# Designing a minibinder against a Nonomuraea rubra dehydrogenase

The target was an NAD(P)-dependent dehydrogenase of the short-subunit alcohol dehydrogenase family, from Nonomuraea rubra.

Target sequence: MDVRDPHSWQDLATKVRTTYGRLDLLVNNAGVSTRADLLSTTDDDWDRILRTNLWAPWAGIRTFIEDLTTSPRASVVNIGSIYGHLPPPPPPAPPSSVAYQVSKAGLHMLTRTAAVELAPRGIRVNAVLPGVFVTPLLQDLPAEQLRPRIERAPMARPGDPADVAAAVCYLASPQASFVTGVLLPVDGGYTAS

Starting binder: MSPNSDRRTLVIVDGSGLDPGNRELREAVERMLIAIAREMLREGIVDRALIRFDPDDPLELER

Structure prediction before any mutation:
């Protein structure tokens, strides 16, 4: 599905309604970026990244608002980033682009705004902010680029996908019934220090 | 008629696949999203999950 396309959202809504008949939990994973510095980021990068990372989560909430309103336990979890809160290390570290950082900062505010406005409908809206996660691609970086990113977190190790999954599950669960509008770092203490 | 409408449903929407030249990052993100869905199913938070990838085929999971 192309999350930038309103027709893709209409098709998804039709699929969910005809196949499942309800929606209780929506997870928005907005994750496109480019490796550009401040002055080399293009207009097309801005448009693509903001449309995918910021507009699409809003479009998802809009598309499913009535389905979520009818759920007795509705929740939305947005996948944010520590880099929507703090800038990444400067070059020569391979950065996320400024468009990515701005898109994630915007997503964090969208999370708070949606939480406030949708609370009367019984819909909770929260975000998880993953820190540094080592993928097979990141393991190919020179040690001088990778080590400083990992060591910035007080726990001094990369995150695991299971760490993010546990946080998302808590926020989505009935145990979080009084939790809305939260931006929860899963970052080994990166943003605390 | 509302088929299986009493079973709780998760939808995960992934926009990260719009950078097709980075297969390893895409696979790592997909593993994370699958881990989220499997944990919610295991904990009984939901009964069904749909993961919508871009551009790849969807993944449907049940408890």
């Amino acid at each position: 599905m192309d999350v930038r396309d309103p027709h893709s959202w209409q098709d998804l809504a039709t699929k969910v309604r005809t196949t499942y008949g309800r929606l209780d939990l929506l997870v928005n994973n907005a994750g496109v970026s480019t490796r550009a510095d401040l002055l080399s980021t293009t207009d097309d990068d801005w448009d693509r990244i903001l449309r995918t990372n910021l507009w699409a989560p809003w479009a998802g909430i809009r598309t499913f608002i009535e389905d979520l309103t009818t759920s007795p336990r509705a929740s939305v979890v947005n996948i944010g980033s520590i880099y929507g809160h703090l800038p990444p290390p400067p070059p020569p570290a391979p950065p996320s682009s400024v468009a990515y950082q701005v898109s994630k900062a915007g997503l964090h505010m969208l999370t708070r705004t949606a939480a406030v406005e949708l609370a009367p409908r019984g819909i909770r809206v929260n975000a998880v902010l993953p820190g540094v996660f080592v993928t097979p691609l990141l393991q190919d970086l020179p040690a001088e680029q990778l080590r400083p990113r990992i060591e910035r977190a007080p726990m001094a190790r990369p995150g695991d996908p299971a760490d993010v999954a546990a946080a998302v599950c808590y926020l989505a669960s009935p145990q979080a019934s009084f939790v809305t509008g939260v931006l929860l770092p899963v970052d080994g203490g990166y943003t605390a220090s | 008629m509302s088929p299986n409408s009493d079973r709780r449903t998760l939808v995960i929407v992934d926009g990260s696949g719009l950078d097709p030249g980075n297969r390893e990052l895409r696979e790592a993100v997909e593993r994370m999203l699958i881990a989220i869905a499997r944990e919610m199913l295991r904990e009984g938070i939901v009964d069904r999950a749909l993961i919508r990838f871009d551009p790849d085929d969807p993944l449907e999971l049940e408890r």

All structures here were computed, so every effect on binding is a prediction rather than a measurement.

## The binder's helix and second strand

The first design, P3K/E39Q/M40A, came out ahead in the prediction and became the incumbent. In the binder's helix, Q39 kept the contact with target C169 and added A165, while A40 gave up most of methionine's contact with V168, C169 and A172. K3 found no steady partner. Removing charge and bulk beside this largely nonpolar target helix may have helped, though no edit was tested alone.

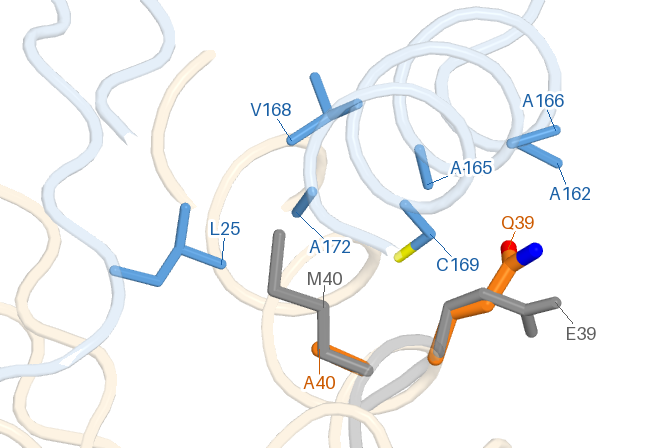
M40A and E39Q near target A165, V168, C169 and A172, with old side chains gray, new ones orange and target residues blue. Only one of the repeated predictions is pictured each time, with dashes for its possible hydrogen bonds; the text counts only contacts that most of the models share.

M1L/N4D/R52Q/D54S strengthened predicted binding and was carried forward. Binder D54 had sat near the like-charged target D2, whereas S54 hydrogen-bonded to the backbone of target M1. Q52 retained arginine's contacts with target M1 and L12, and binder L1 and D4 hardly engaged. Relief of repulsion plausibly outweighed the loss of binder F53's backbone bond to target M1.

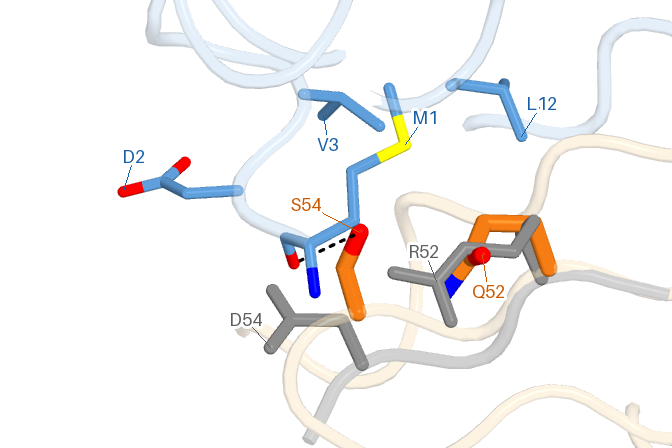
R52Q and D54S beside target M1, D2, V3 and L12.

S5E/L10F/Q39F/Q52W fell behind the incumbent in the prediction. W52 spread onto target D2, V3, S8 and W9, and F39 reached A166, while E5 and F10 kept the old partners. Binder V13 lost touch with target M1. The aromatic rings broadened contact without evidently improving the fit.

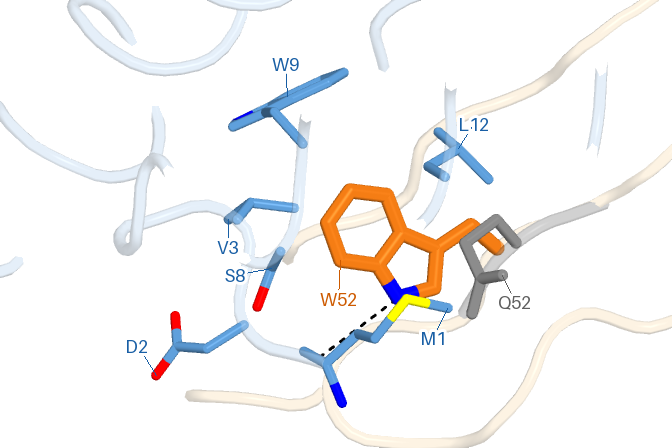
Q52W among target M1, D2, V3, S8, W9 and L12.

## The paired strands and flanking loops

With T9N/V13W/L50I, predicted binding was weaker. Binder positions 9 and 13 lay on the first strand, which paired with the target's backbone from D24 to N29. That pairing survived, but W13 reached toward target N28, A56 and P57, possibly crowding the site. I50 lost target K15, and binder E60 lost its hydrogen bond to target Y20.

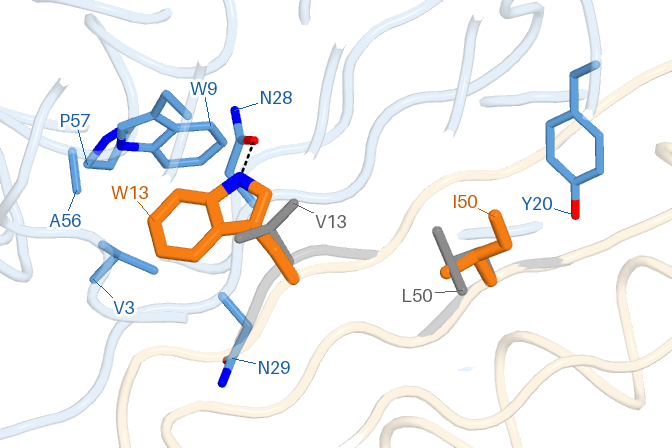
V13W and L50I with target W9, Y20, N28, A56 and P57.

R7Y/L18S/I45W/E60F came out far behind in the prediction. F60 could not keep glutamate's salt bridge to target K15 or its hydrogen bond to Y20. In the binder's loops, S18 let go of target D2 and R4, W45 left C169 and A172 while reaching P174, and Y7 stayed peripheral. Any of these losses could have contributed.

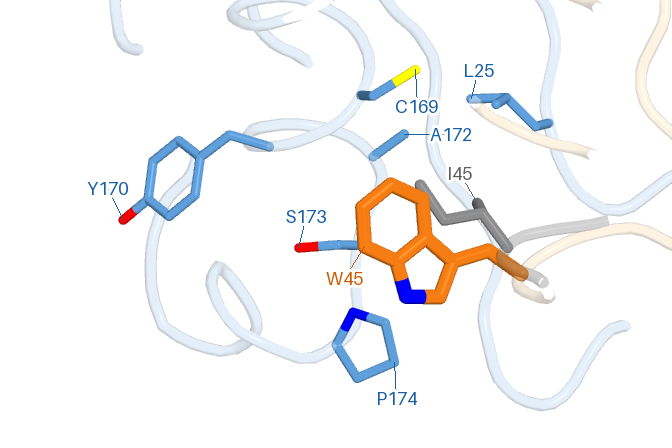
I45W near target C169, A172, S173 and P174.

L1V/R8Q/E24K/I45L left predicted binding essentially unchanged, so the incumbent stayed. Q8 replaced a like-charge encounter with target R73 by a hydrogen bond, and L45 still lay against target C169 and S173. However, K24 drew away from target P136, and V1 had no partner. Gains and losses may have cancelled.

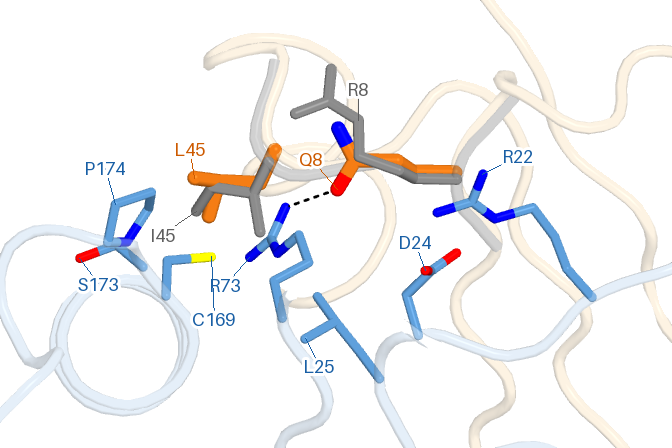
I45L and R8Q near target D24, R73, C169 and S173.

D6N/S16T/D19L/L59I finished level with the incumbent in the prediction. T16 met target G31 as serine had, and L19 exchanged a hydrogen bond to the backbone of target S33 for nonpolar contact. N6 and I59 contributed little directly, and binder E60's salt bridge disappeared without an evident net cost.

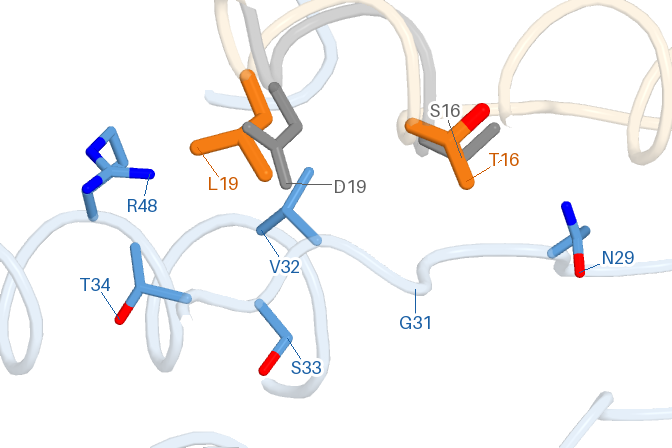
D19L and S16T beside target G31, V32 and S33.

## The helix face and interface rim

Predicted binding was much weaker with L33F/Q39F/I45V/R48K. F33 and F39 extended to target I79 and A166 respectively, while the shorter V45 retained only A172. K48 lost arginine's hydrogen bond to the backbone of target Y20, and binder M32 lost target V164. The larger rings may have unseated the helix just as nearby anchors loosened.

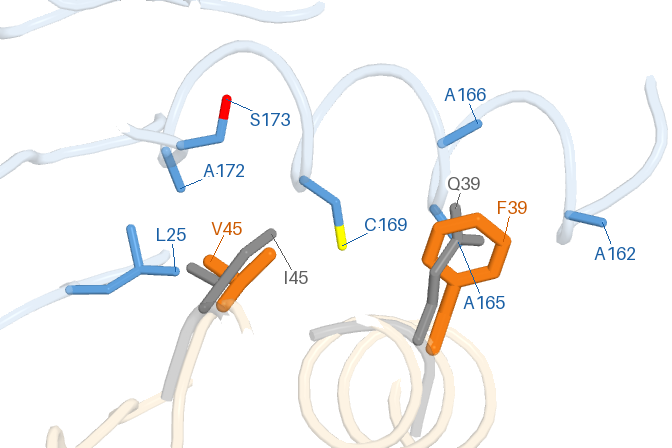
Q39F and I45V against target A165, A166, C169, A172 and S173.

S5P/R7K/D19L made no appreciable difference to the prediction. P5 preserved the backbone hydrogen bond to target R22, K7 remained marginal, and L19 rested against target V32 and R48. Both designs containing D19L had held level, suggesting that aspartate's hydrogen bond was replaceable.

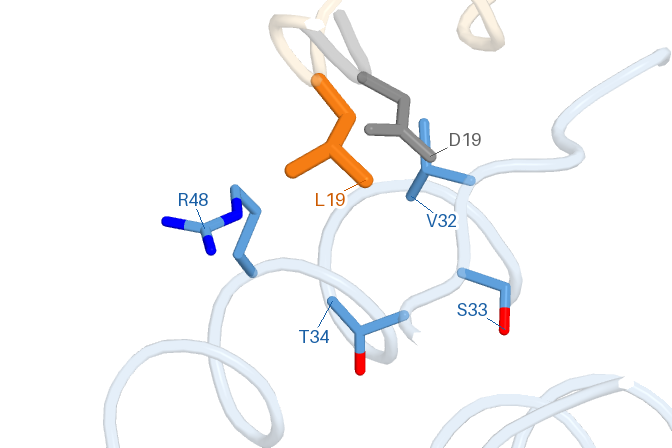
D19L near target V32, S33 and R48.

D14H/M32Q/A40V/S54N trailed the incumbent in the prediction. H14 and N54 kept their hydrogen bonds to target N29 and M1, Q32 added one to the backbone of P161, and V40 reached target L25. Binder D19 lost its contacts. Placing a polar amide against target P161 and V164 may have been costly, but the contacts did not settle the cause.

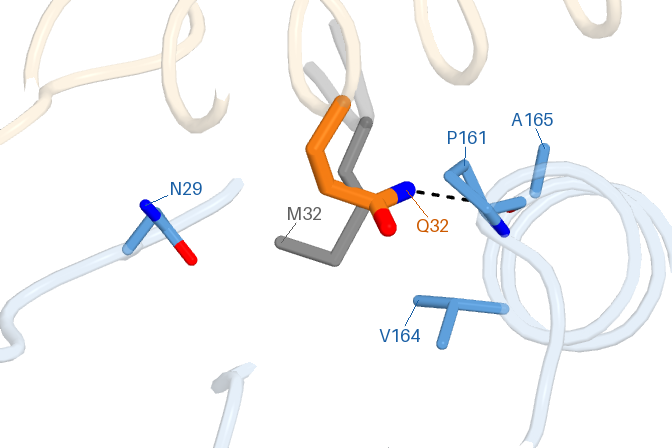
M32Q beside target P161, V164 and A165.

## Around target N29 and the strand pairing

S16Q/E24F/L33Q/R48L gave weaker predicted binding. Q16 and Q33 formed hydrogen bonds to target G31 and N29, and F24 moved from P136 to L137, L138 and L141. Meanwhile L48 lost the bond to target Y20, and binder D14 and G15 lost theirs to N29. The new contacts apparently did not repay that disruption.

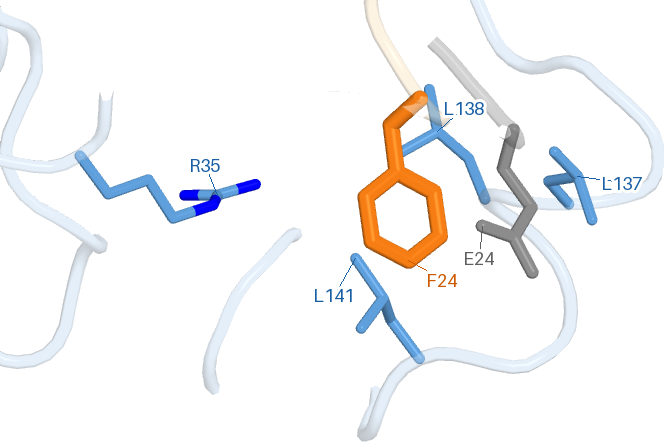
E24F near target L137, L138 and L141, with the old binder laid onto the new pose.

D6E/L10F/L33R dropped far behind in the prediction. E6 stayed peripheral and F10 still met target L25 and V27, but R33 scarcely reached N29, and binder G15 again lost its backbone bond there. Aromatic, polar and charged replacements for L33 had all accompanied setbacks, suggesting that leucine's size and nonpolar character both suited the site.

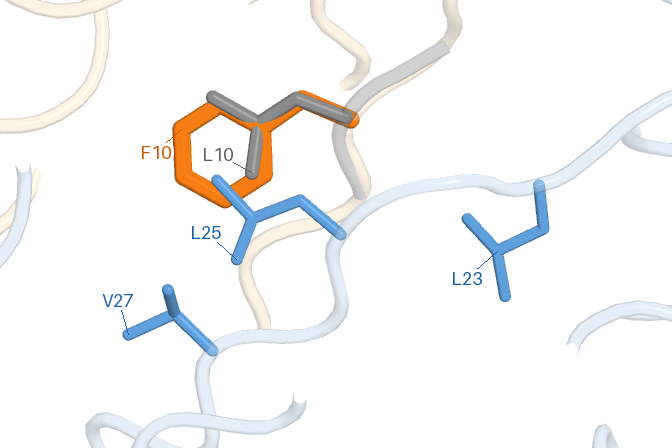
L10F beside target L23, L25 and V27.

For R7Y/A40G/F53Y/D56G, predicted binding was about the same. Y7 made a backbone hydrogen bond to target R22, while G40 only grazed C169, and Y53 and G56 only brushed target M1. These lightly engaged positions seemed tolerant, making R7Y an unlikely sole cause of the earlier large decline.

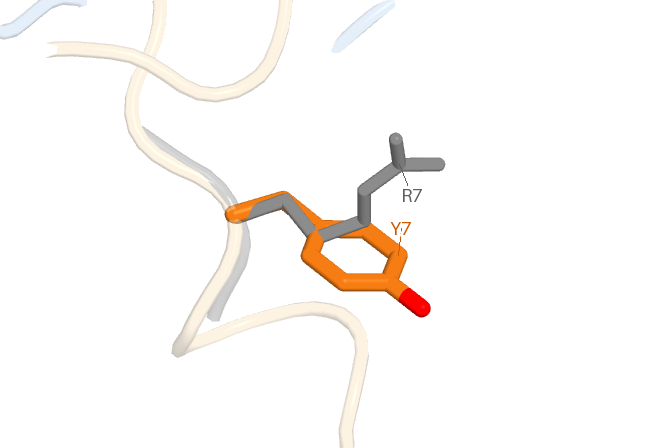
R7Y, with no target residue close enough to be drawn.

L10E/I45P/A49E/L50F came out far behind in the prediction, and modelling could not place the binder reliably. New contacts therefore could not be read. E10 would have put a charge against the nonpolar target L25 and V27, and P45 could have distorted its loop, but both explanations were conjecture.

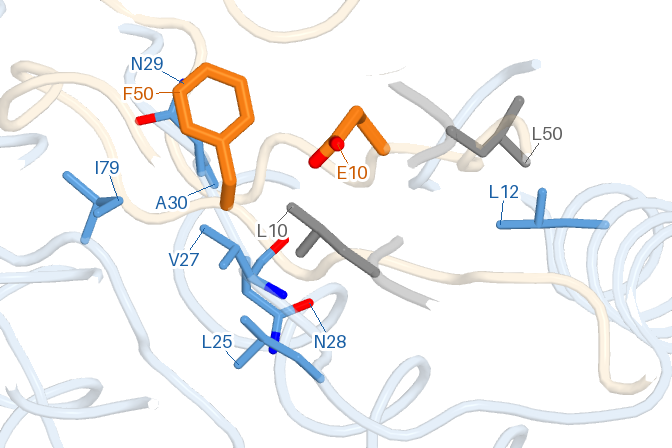
L10E and L50F with target L12, L25 and V27, the variant laid onto the earlier design's pose.

L10F/L25Y/A49R/D56E weakened predicted binding greatly. The binder shifted, with Y25 reaching target G31 through S33 and hydrogen-bonding to Y100, while R49 and E56 hardly engaged. F10 lost target V27, and binder D14 and G15 lost their bonds to N29. The new tyrosine site may have come at the expense of strand pairing.

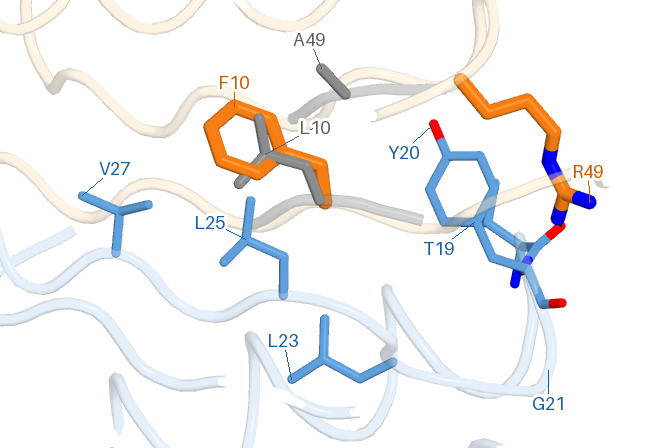
L10F and A49R near target Y20, L25 and V27.

## What the target wants from a binder

The best design in the prediction was the second, which differed from the start by M1L/P3K/N4D/E39Q/M40A/R52Q/D54S.

Final binder: LSKDSDRRTLVIVDGSGLDPGNRELREAVERMLIAIARQALREGIVDRALIQFSPDDPLELER

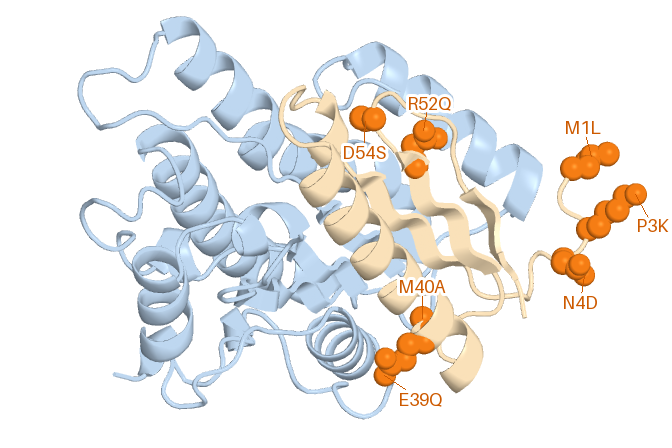
The final complex, with the target pale blue, the binder pale orange and side chains that differ from the start as orange spheres.

The predictions favored keeping binder T9 through G15 paired with target D24 through N29, using moderately sized nonpolar side chains at L10, V11, I12 and V13. Nearby, binder L33 met target N29, while M32, I36 and an isoleucine or leucine at 45 covered the target's P161 to S173 stretch. A neutral amide at binder position 39 and a small residue at 40 suited that face.

At the rim, the predictions favored binder R48 hydrogen-bonding to target Y20, L50 and E60 meeting K15 and Y20, and neutral Q52 and S54 near the target's N-terminus. Binder positions 7 and 19 appeared permissive.

Because edits always came in groups, these preferences remained inferences. The predictions argued against aromatic bulk at binder positions 10, 13, 33, 39 and 52, charge at 10 or 33, an acid near target D2, and new contacts gained at the cost of backbone pairing with N29.